The target is a DUF6193 family natural product biosynthesis protein from Streptomycetaceae.

Target sequence: MSDPLSQAWDFQLRAAADQDEYCRVPGRSWIPPILEDLVLAARNTPLSRYYPFTSHASLRFSTGPRWWLGDGEVLAHAIALVPEGHYLVHTQASPDRPPTVELETASAEEALARLAELASSSS

Starting minibinder: MKEEKKEELKELIVRRFEVYLRRIFRNLKEALKEAEDKEEKEKVKEFARKEIEYLYKYYDLFLKIVEGDDEESDKKAENIEVEMIMI

The predicted pose of the binder on its target:
Amino acid sequence: MSDPLSQAWDFQLRAAADQDEYCRVPGRSWIPPILEDLVLAARNTPLSRYYPFTSHASLRFSTGPRWWLGDGEVLAHAIALVPEGHYLVHTQASPDRPPTVELETASAEEALARLAELASSSS
Amino acid sequence: MKEEKKEELKELIVRRFEVYLRRIFRNLKEALKEAEDKEEKEKVKEFARKEIEYLYKYYDLFLKIVEGDDEESDKKAENIEVEMIMI
Repeated sequence: MSDPLSQAWDFQLRAAADQDEYCRVPGRSWIPPILEDLVLAARNTPLSRYYPFTSHASLRFSTGPRWWLGDGEVLAHAIALVPEGHYLVHTQASPDRPPTVELETASAEEALARLAELASSSS
Repeated sequence: MKEEKKEELKELIVRRFEVYLRRIFRNLKEALKEAEDKEEKEKVKEFARKEIEYLYKYYDLFLKIVEGDDEESDKKAENIEVEMIMI
């Protein structure tokens, strides 16, 4: 049996593949079918130490496996897909406040590097 | 905003909403599966309540885009992807 961290990443890769398949059908979605690639790329960065999940518009990360129970801490920083195959890195410092944009880029590598940098400096 | 553009935008907003609903249901299903005691069930109830609050915020944004007829509504429509992320 693989550990909980590996299981979470495997689950989110399957969920991302399912979403991409859904979004690839013409007329179904604005969301580009590139989420699986983003999750795979994220797994090859320091973000791999966190538990990934998708919530609302964004790919988010937690220090614990059951983020909905408050097991661990959900990072304030997240990444969303926007039209034209762009990535939007954003921060929500408090649930009562709207998020702020950190970076919009066409590069998954740049977006993930920025997110990893933000994650390492917050705490 | 032109009528054709509004109809196109309505459909695109609904289709993106479908993806977000699929995520909400998946997350709630996992949360319900994992809740083992009274305290955890109360946390799942709170989580579900926050997901319902998100649905209301999304609906409010949709109405502003579809029914709004001022500059603010047009500006939000031009940036709808960012607006949906910023809820």

Every structure and effect here comes from a model that predicts and rates the interface; nothing is measured.

## Variant 1: R26Y/A31V

We begin on helix 1 of the binder, where R26 rests against target F11 and A15, and A31 against target W68. With R26Y/A31V, computed binding goes down sharply. Both new residues keep those partners, but binder N27 leaves target W67, and binder E51 loses its hydrogen bond to target H56. The new shapes may disturb the fit nearby. The starting design remains our template, the best so far, until a variant beats it.

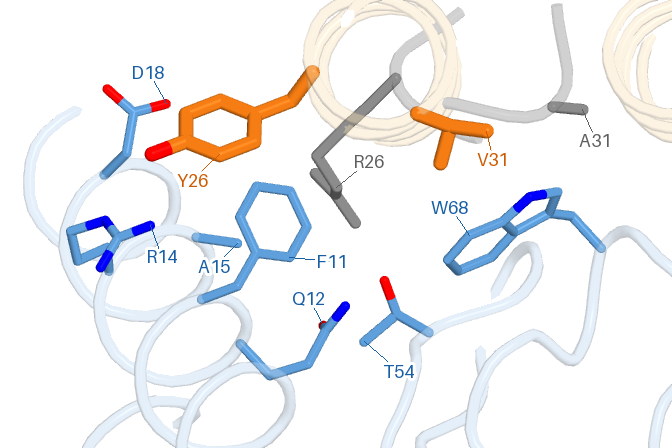
R26Y/A31V near target F11, A15 and W68, with old side chains gray, new ones orange and target residues blue. Throughout, dashed lines are the polar contacts of just the one model drawn; some don't hold up in repeat predictions, and the text doesn't count them.

## Variant 2: F47V/I85V

Now we shrink two hydrophobic residues: F47 on helix 2, against target W67 and W68, and I85 on helix 3, against target A80, L88 and H90. The pair is predicted to strengthen binding. V47 keeps both tryptophans, while the binder shifts and V85 meets target W30, V82 and P83. Smaller side chains may let the helices settle better, though neither edit can claim the credit alone. Both enter the template.

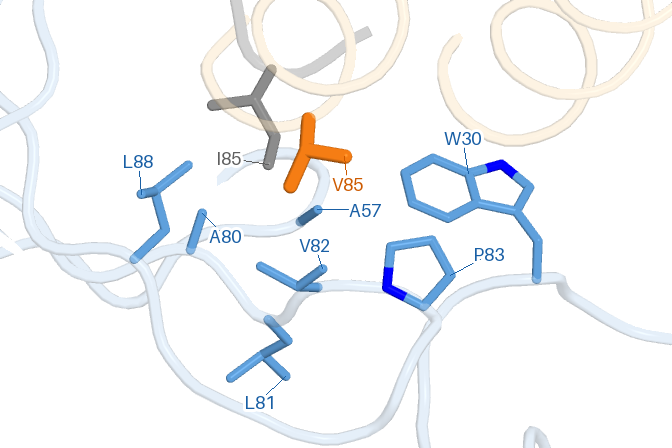
I85V among target W30, A80, V82, P83 and L88.

## Variant 3: R15S/E40K/E51H

Binder E40 forms a salt bridge with target R66 and touches L69. R15 only grazes target W30, as E51 does target H56 and W67. This variant is predicted to bind far worse, and it cannot be placed reliably. A lysine facing target R66 suggests charge repulsion, but the other edits could contribute.

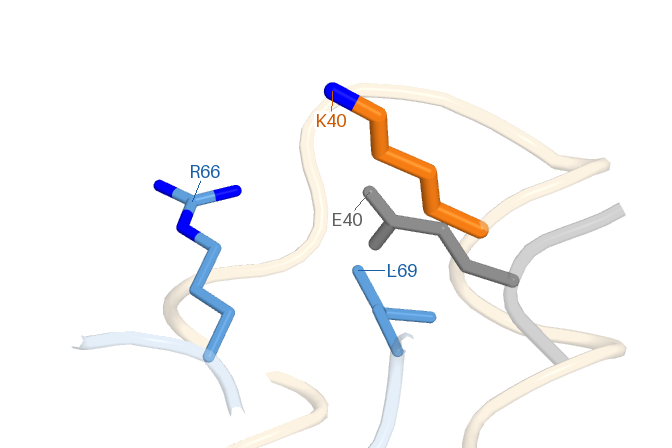
E40K beside target R66 and L69.

## Variant 4: Y20F/V82T

On helix 1, Y20 lies against target W30, H56 and A57, while the binder's V82 brushes target L88 and V101. The edits are predicted to destabilize the complex greatly. Both positions keep their contacts, so those explain little, although binder Y54 loses a hydrogen bond to target Q92.

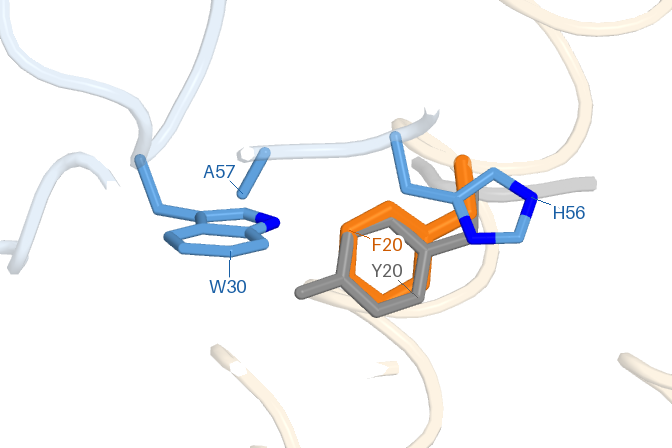
Y20F with target W30, H56 and A57.

## Variant 5: R15Y/Y20F

Here Y20 again gives up its hydroxyl, and R15, at the edge of target W30, becomes tyrosine. Computed binding falls steeply. Y15 settles against W30, but F20 loses that contact, and the backbone of binder R16 stops hydrogen bonding to it. Two losses with Y20F suggest that the hydroxyl matters, without isolating it.

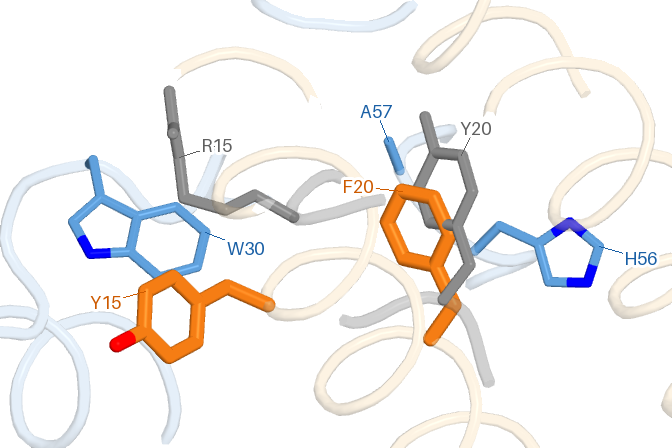
R15Y/Y20F around target W30, H56 and A57.

## Variant 6: R15T/R23Y

Alongside the peripheral R15, we change R23, which touches target I31 and hydrogen bonds to target Q19 and the H56 backbone. The result is predicted to bind much worse. Y23 lies against target Q19 and T54 but makes neither bond, and T15 merely skims target R28. A rigid ring probably cannot replace arginine's flexible hydrogen bonding.

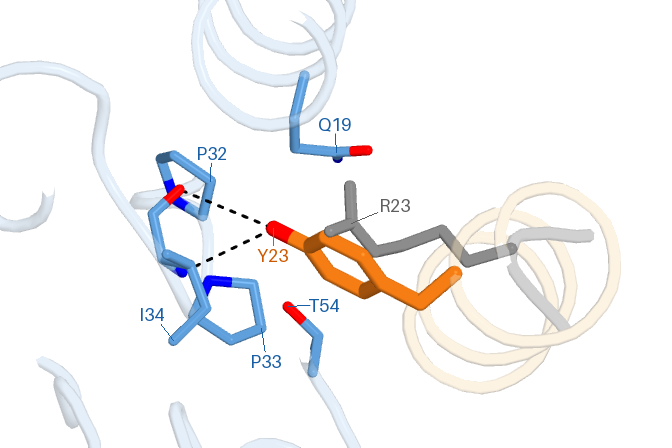
R23Y near target Q19 and T54, with the old binder laid onto the new pose.

## Variant 7: Y54W/I87Q

Y54 on helix 2 contacts target H56, Q92 and P95, hydrogen bonding to Q92. The terminal I87 touches target P99 and bonds through its own backbone to H56. Replacing both is predicted to weaken binding greatly. The binder shifts, W54 keeps only H56, now with a hydrogen bond, and Q87 finds no lasting partner. Losing the target's Q92 to P99 loop at these positions is a plausible cause.

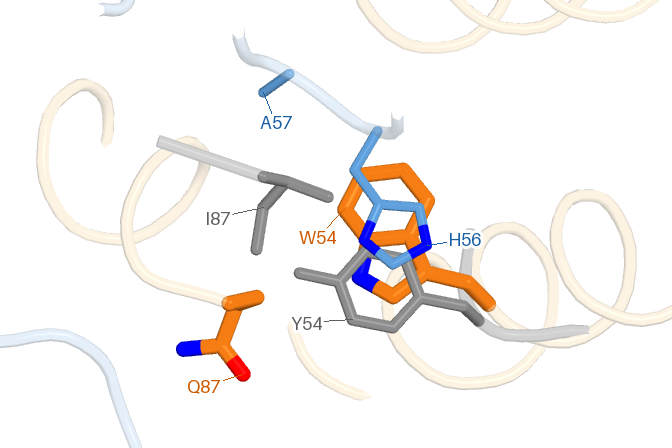
Y54W/I87Q near target H56 and A57, with the old binder laid onto the new pose.

## Variant 8: V19F/Y20A/Y58H

V19 touches target S29 and W30, and Y20 covers target W30, H56 and A57. Y58 hydrogen bonds to target Q92 and the backbones of P95 and R97. Computed binding goes far down, leaving no trustworthy arrangement to inspect. Removing two well-connected tyrosines may be the cost.

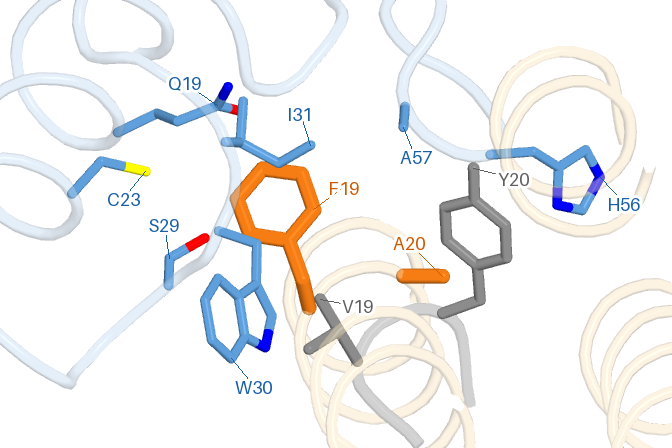
V19F/Y20A with target S29, W30, H56 and A57.

## Variant 9: K43F/V47I

On helix 2, K43 leans on target L69, and V47 on target W67 and W68. These edits are predicted to destabilize the complex severely. The binder's position becomes uncertain, so crowding by the bulkier side chains is only a guess.

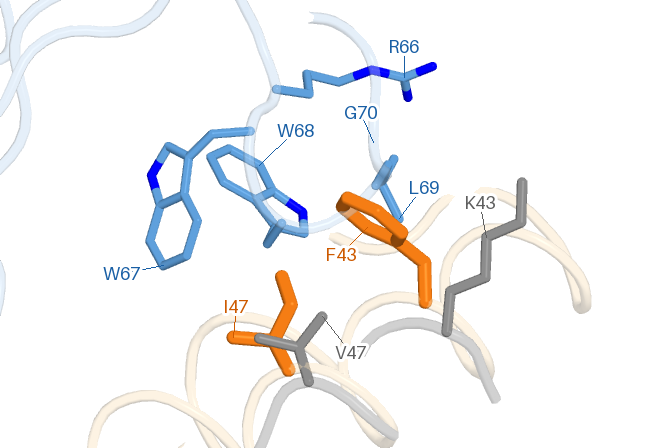
K43F/V47I near target W67, W68 and L69, with the variant laid onto the template's pose.

## Variant 10: V19F/A31R/E40D

V19 sits against target S29 and W30, A31 has no steady partner, and E40 contacts target R66 and L69. Together, the edits are predicted to stabilize the complex. F19 covers target W30 and I31, R31 reaches target W68, and D40 keeps L69 but gives up the salt bridge. Binder L12 and R15 also close onto W30. Extra packing around these tryptophans may outweigh the lost charge pair. All three edits join the template.

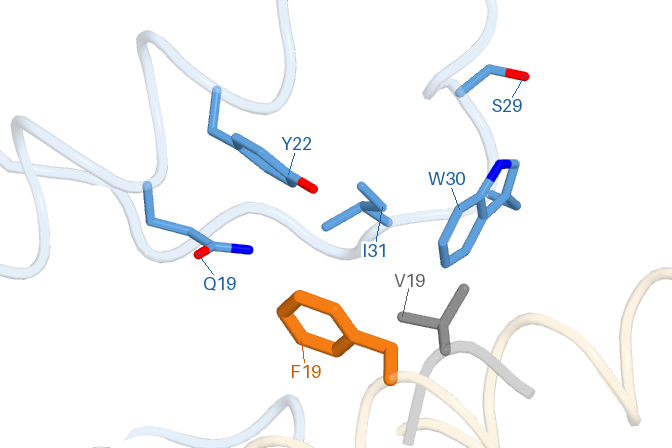
V19F beside target S29, W30 and I31.

## Variant 11: E11K/E34L/V44T

These positions are peripheral: E11 has no steady contact, E34 grazes target R66 and W68, and V44 grazes target W68 and L69. Computed binding goes down. Yet L34 now engages R66 and W68, and T44 hydrogen bonds to W68. Losses elsewhere may dominate, as binder L12 leaves target W30 and binder K43 loses its bond to the target L69 backbone.

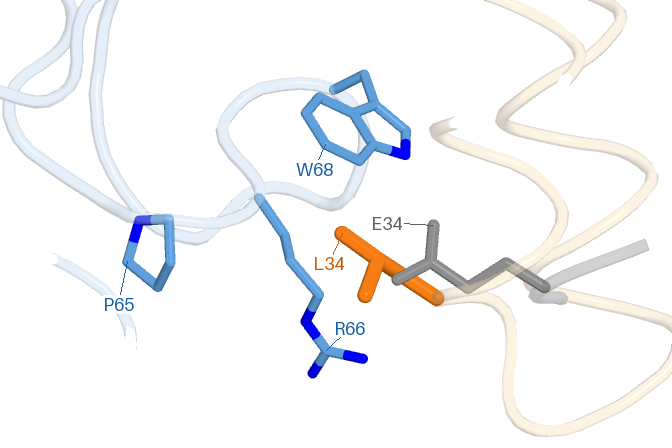
E34L with target P65, R66 and W68.

## Variant 12: R16F/E34L

E34L returns with an edit at R16, which lies along target W30 and P32 and hydrogen bonds to the W30 backbone. This variant is predicted to bind far worse. The binder moves, with F16 touching only W30 and L34 only target W68. Phenylalanine cannot donate arginine's hydrogen bond, which probably contributes.

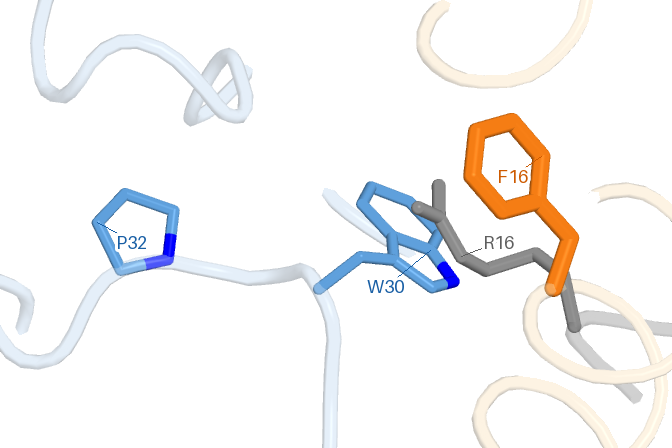
R16F beside target W30 and P32.

## Variant 13: Y20A/I87V

Next we trim Y20, which covers target H56 and A57, and I87, which skims target S55 and H56. Computed binding drops sharply. A20 keeps H56 but loses A57, while V87 gains a backbone hydrogen bond to H56. Alanine likely leaves a gap where the ring sat.

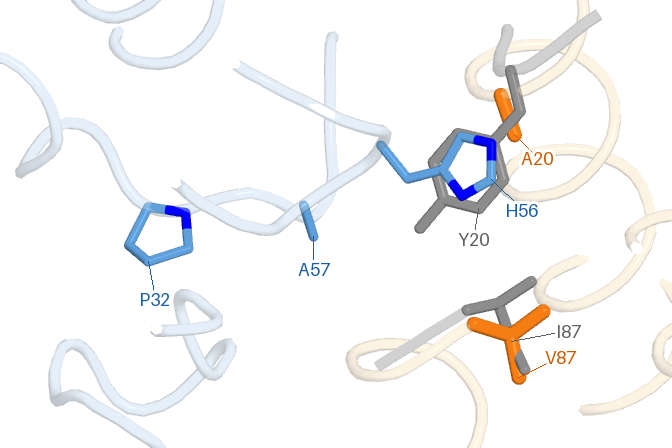
Y20A/I87V near target P32, H56 and A57.

## Variant 14: E34Q/K43M/I87H

K43 touches target L69 and hydrogen bonds to its backbone. E34 sits loosely by target R66 and W68, and I87 by target S55 and H56. The edits are predicted to weaken binding greatly. The binder shifts, Q34 and H87 remain marginal, and M43 keeps L69 without the bond. That suggests a role for lysine's amino group.

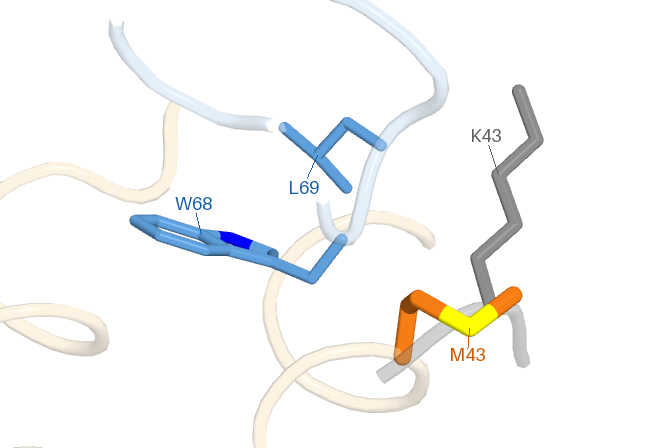
K43M beside target W68 and L69.

## Variant 15: R16F/Y20A/K57R

We revisit R16, on target W30 and P32, and Y20, on target H56 and A57, and also change K57, which bonds to the target P95 backbone. The variant is predicted to bind worse. F16 touches target W30 and I31 without a hydrogen bond, A20 loses A57, and R57 has no steady partner. Those losses probably matter, but the drop is smaller than in variants 12 and 13, so the effects may not simply add.

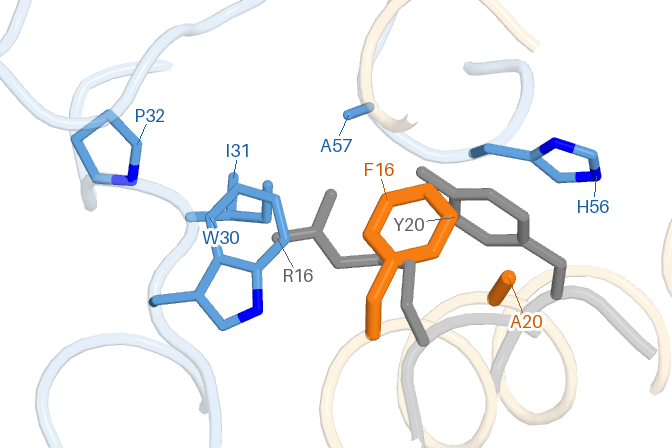
R16F/Y20A with target W30, I31, H56 and A57.

## Variant 16: L12M/V44T

L12 rests on target W30, and V44 lightly touches target W68 and L69. This pair is predicted to destabilize the complex. T44 moves against W68, but M12 lets go of W30, and binder K43 loses its hydrogen bond. Variant 11 shares V44T and both losses, which hints at a common cause.

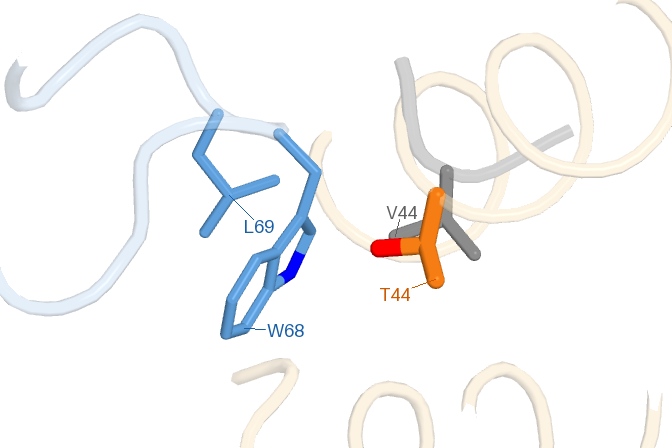
V44T next to target W68 and L69.

## Variant 17: Y20Q/V44I

Glutamine replaces the Y20 ring over target H56 and A57, and V44 grows beside target W68 and L69. Computed binding goes down steeply, with no dependable placement of the binder. Losing tyrosine is the likelier cause given the earlier variants, though added bulk at 44 may contribute.

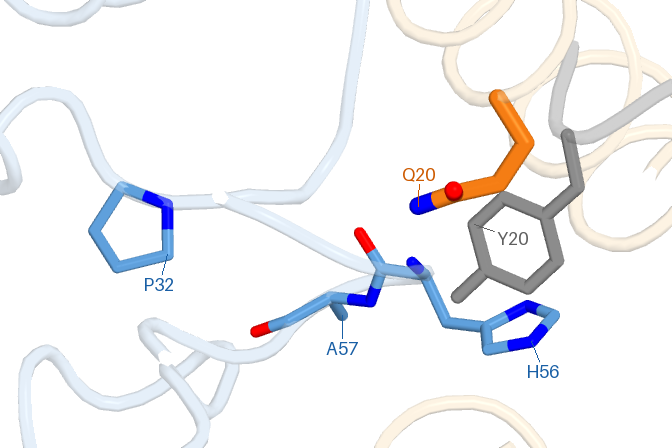
Y20Q with target P32, H56 and A57.

## Variant 18: L12M/R23N/K43R

L12 contacts target W30, R23 hydrogen bonds to target Q19, and K43 to the target L69 backbone. The edits are predicted to weaken binding. M12 only brushes W30, N23 trades Q19 for target T54 and the H56 backbone, and R43 touches L69 without bonding. Keeping the charge at 43 apparently does not preserve the bonding geometry.

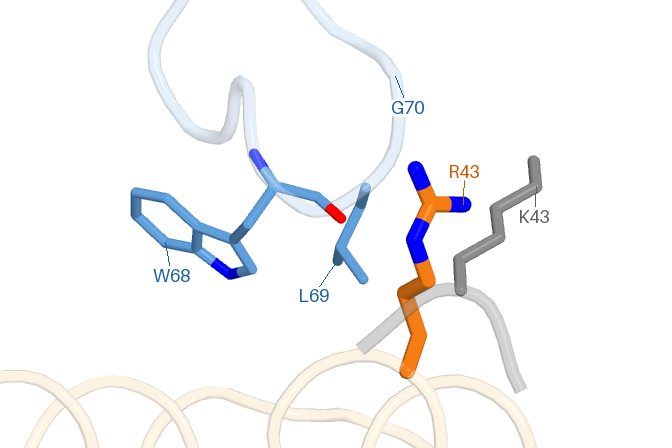
K43R near target W68, L69 and G70.

## What the target wants

The best design is variant 10, which carries V19F/A31R/E40D/F47V/I85V and is predicted to bind far better than the start.

Final sequence: MKEEKKEELKELIVRRFEFYLRRIFRNLKERLKEAEDKEDKEKVKEVARKEIEYLYKYYDLFLKIVEGDDEESDKKAENIEVEMVMI

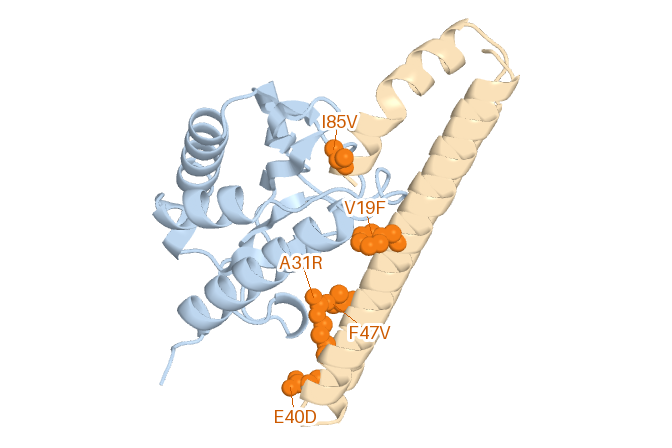
The final complex, with the target pale blue, the binder pale orange and the changed side chains as orange spheres.

Since the edits always come in groups, preferences at single positions are inferences. On helix 1, the predictions favor surrounding target W30 with binder L12, R15, R16 and an aromatic F19. They favor tyrosine at 20 over target H56 and A57, and arginines at 16 and 23 to bond with the target's W30 backbone and Q19.

At the target's W67 to L69 patch, they favor a long arginine at 31, a compact valine at 47 and a hydrogen-bonding lysine at 43. Position 40 stays acidic, although its salt bridge appears dispensable. Binder Y54 and K57 supply hydrogen bonds to target Q92 and the P95 backbone. On helix 3, hydrophobic V82, V85 and M86 cover the target's strands.

The predictions argue against replacing binder Y20, removing those hydrogen-bond donors, or putting a positive charge at 40. They also caution against gaining peripheral contacts at the expense of established ones around target W30 and L69.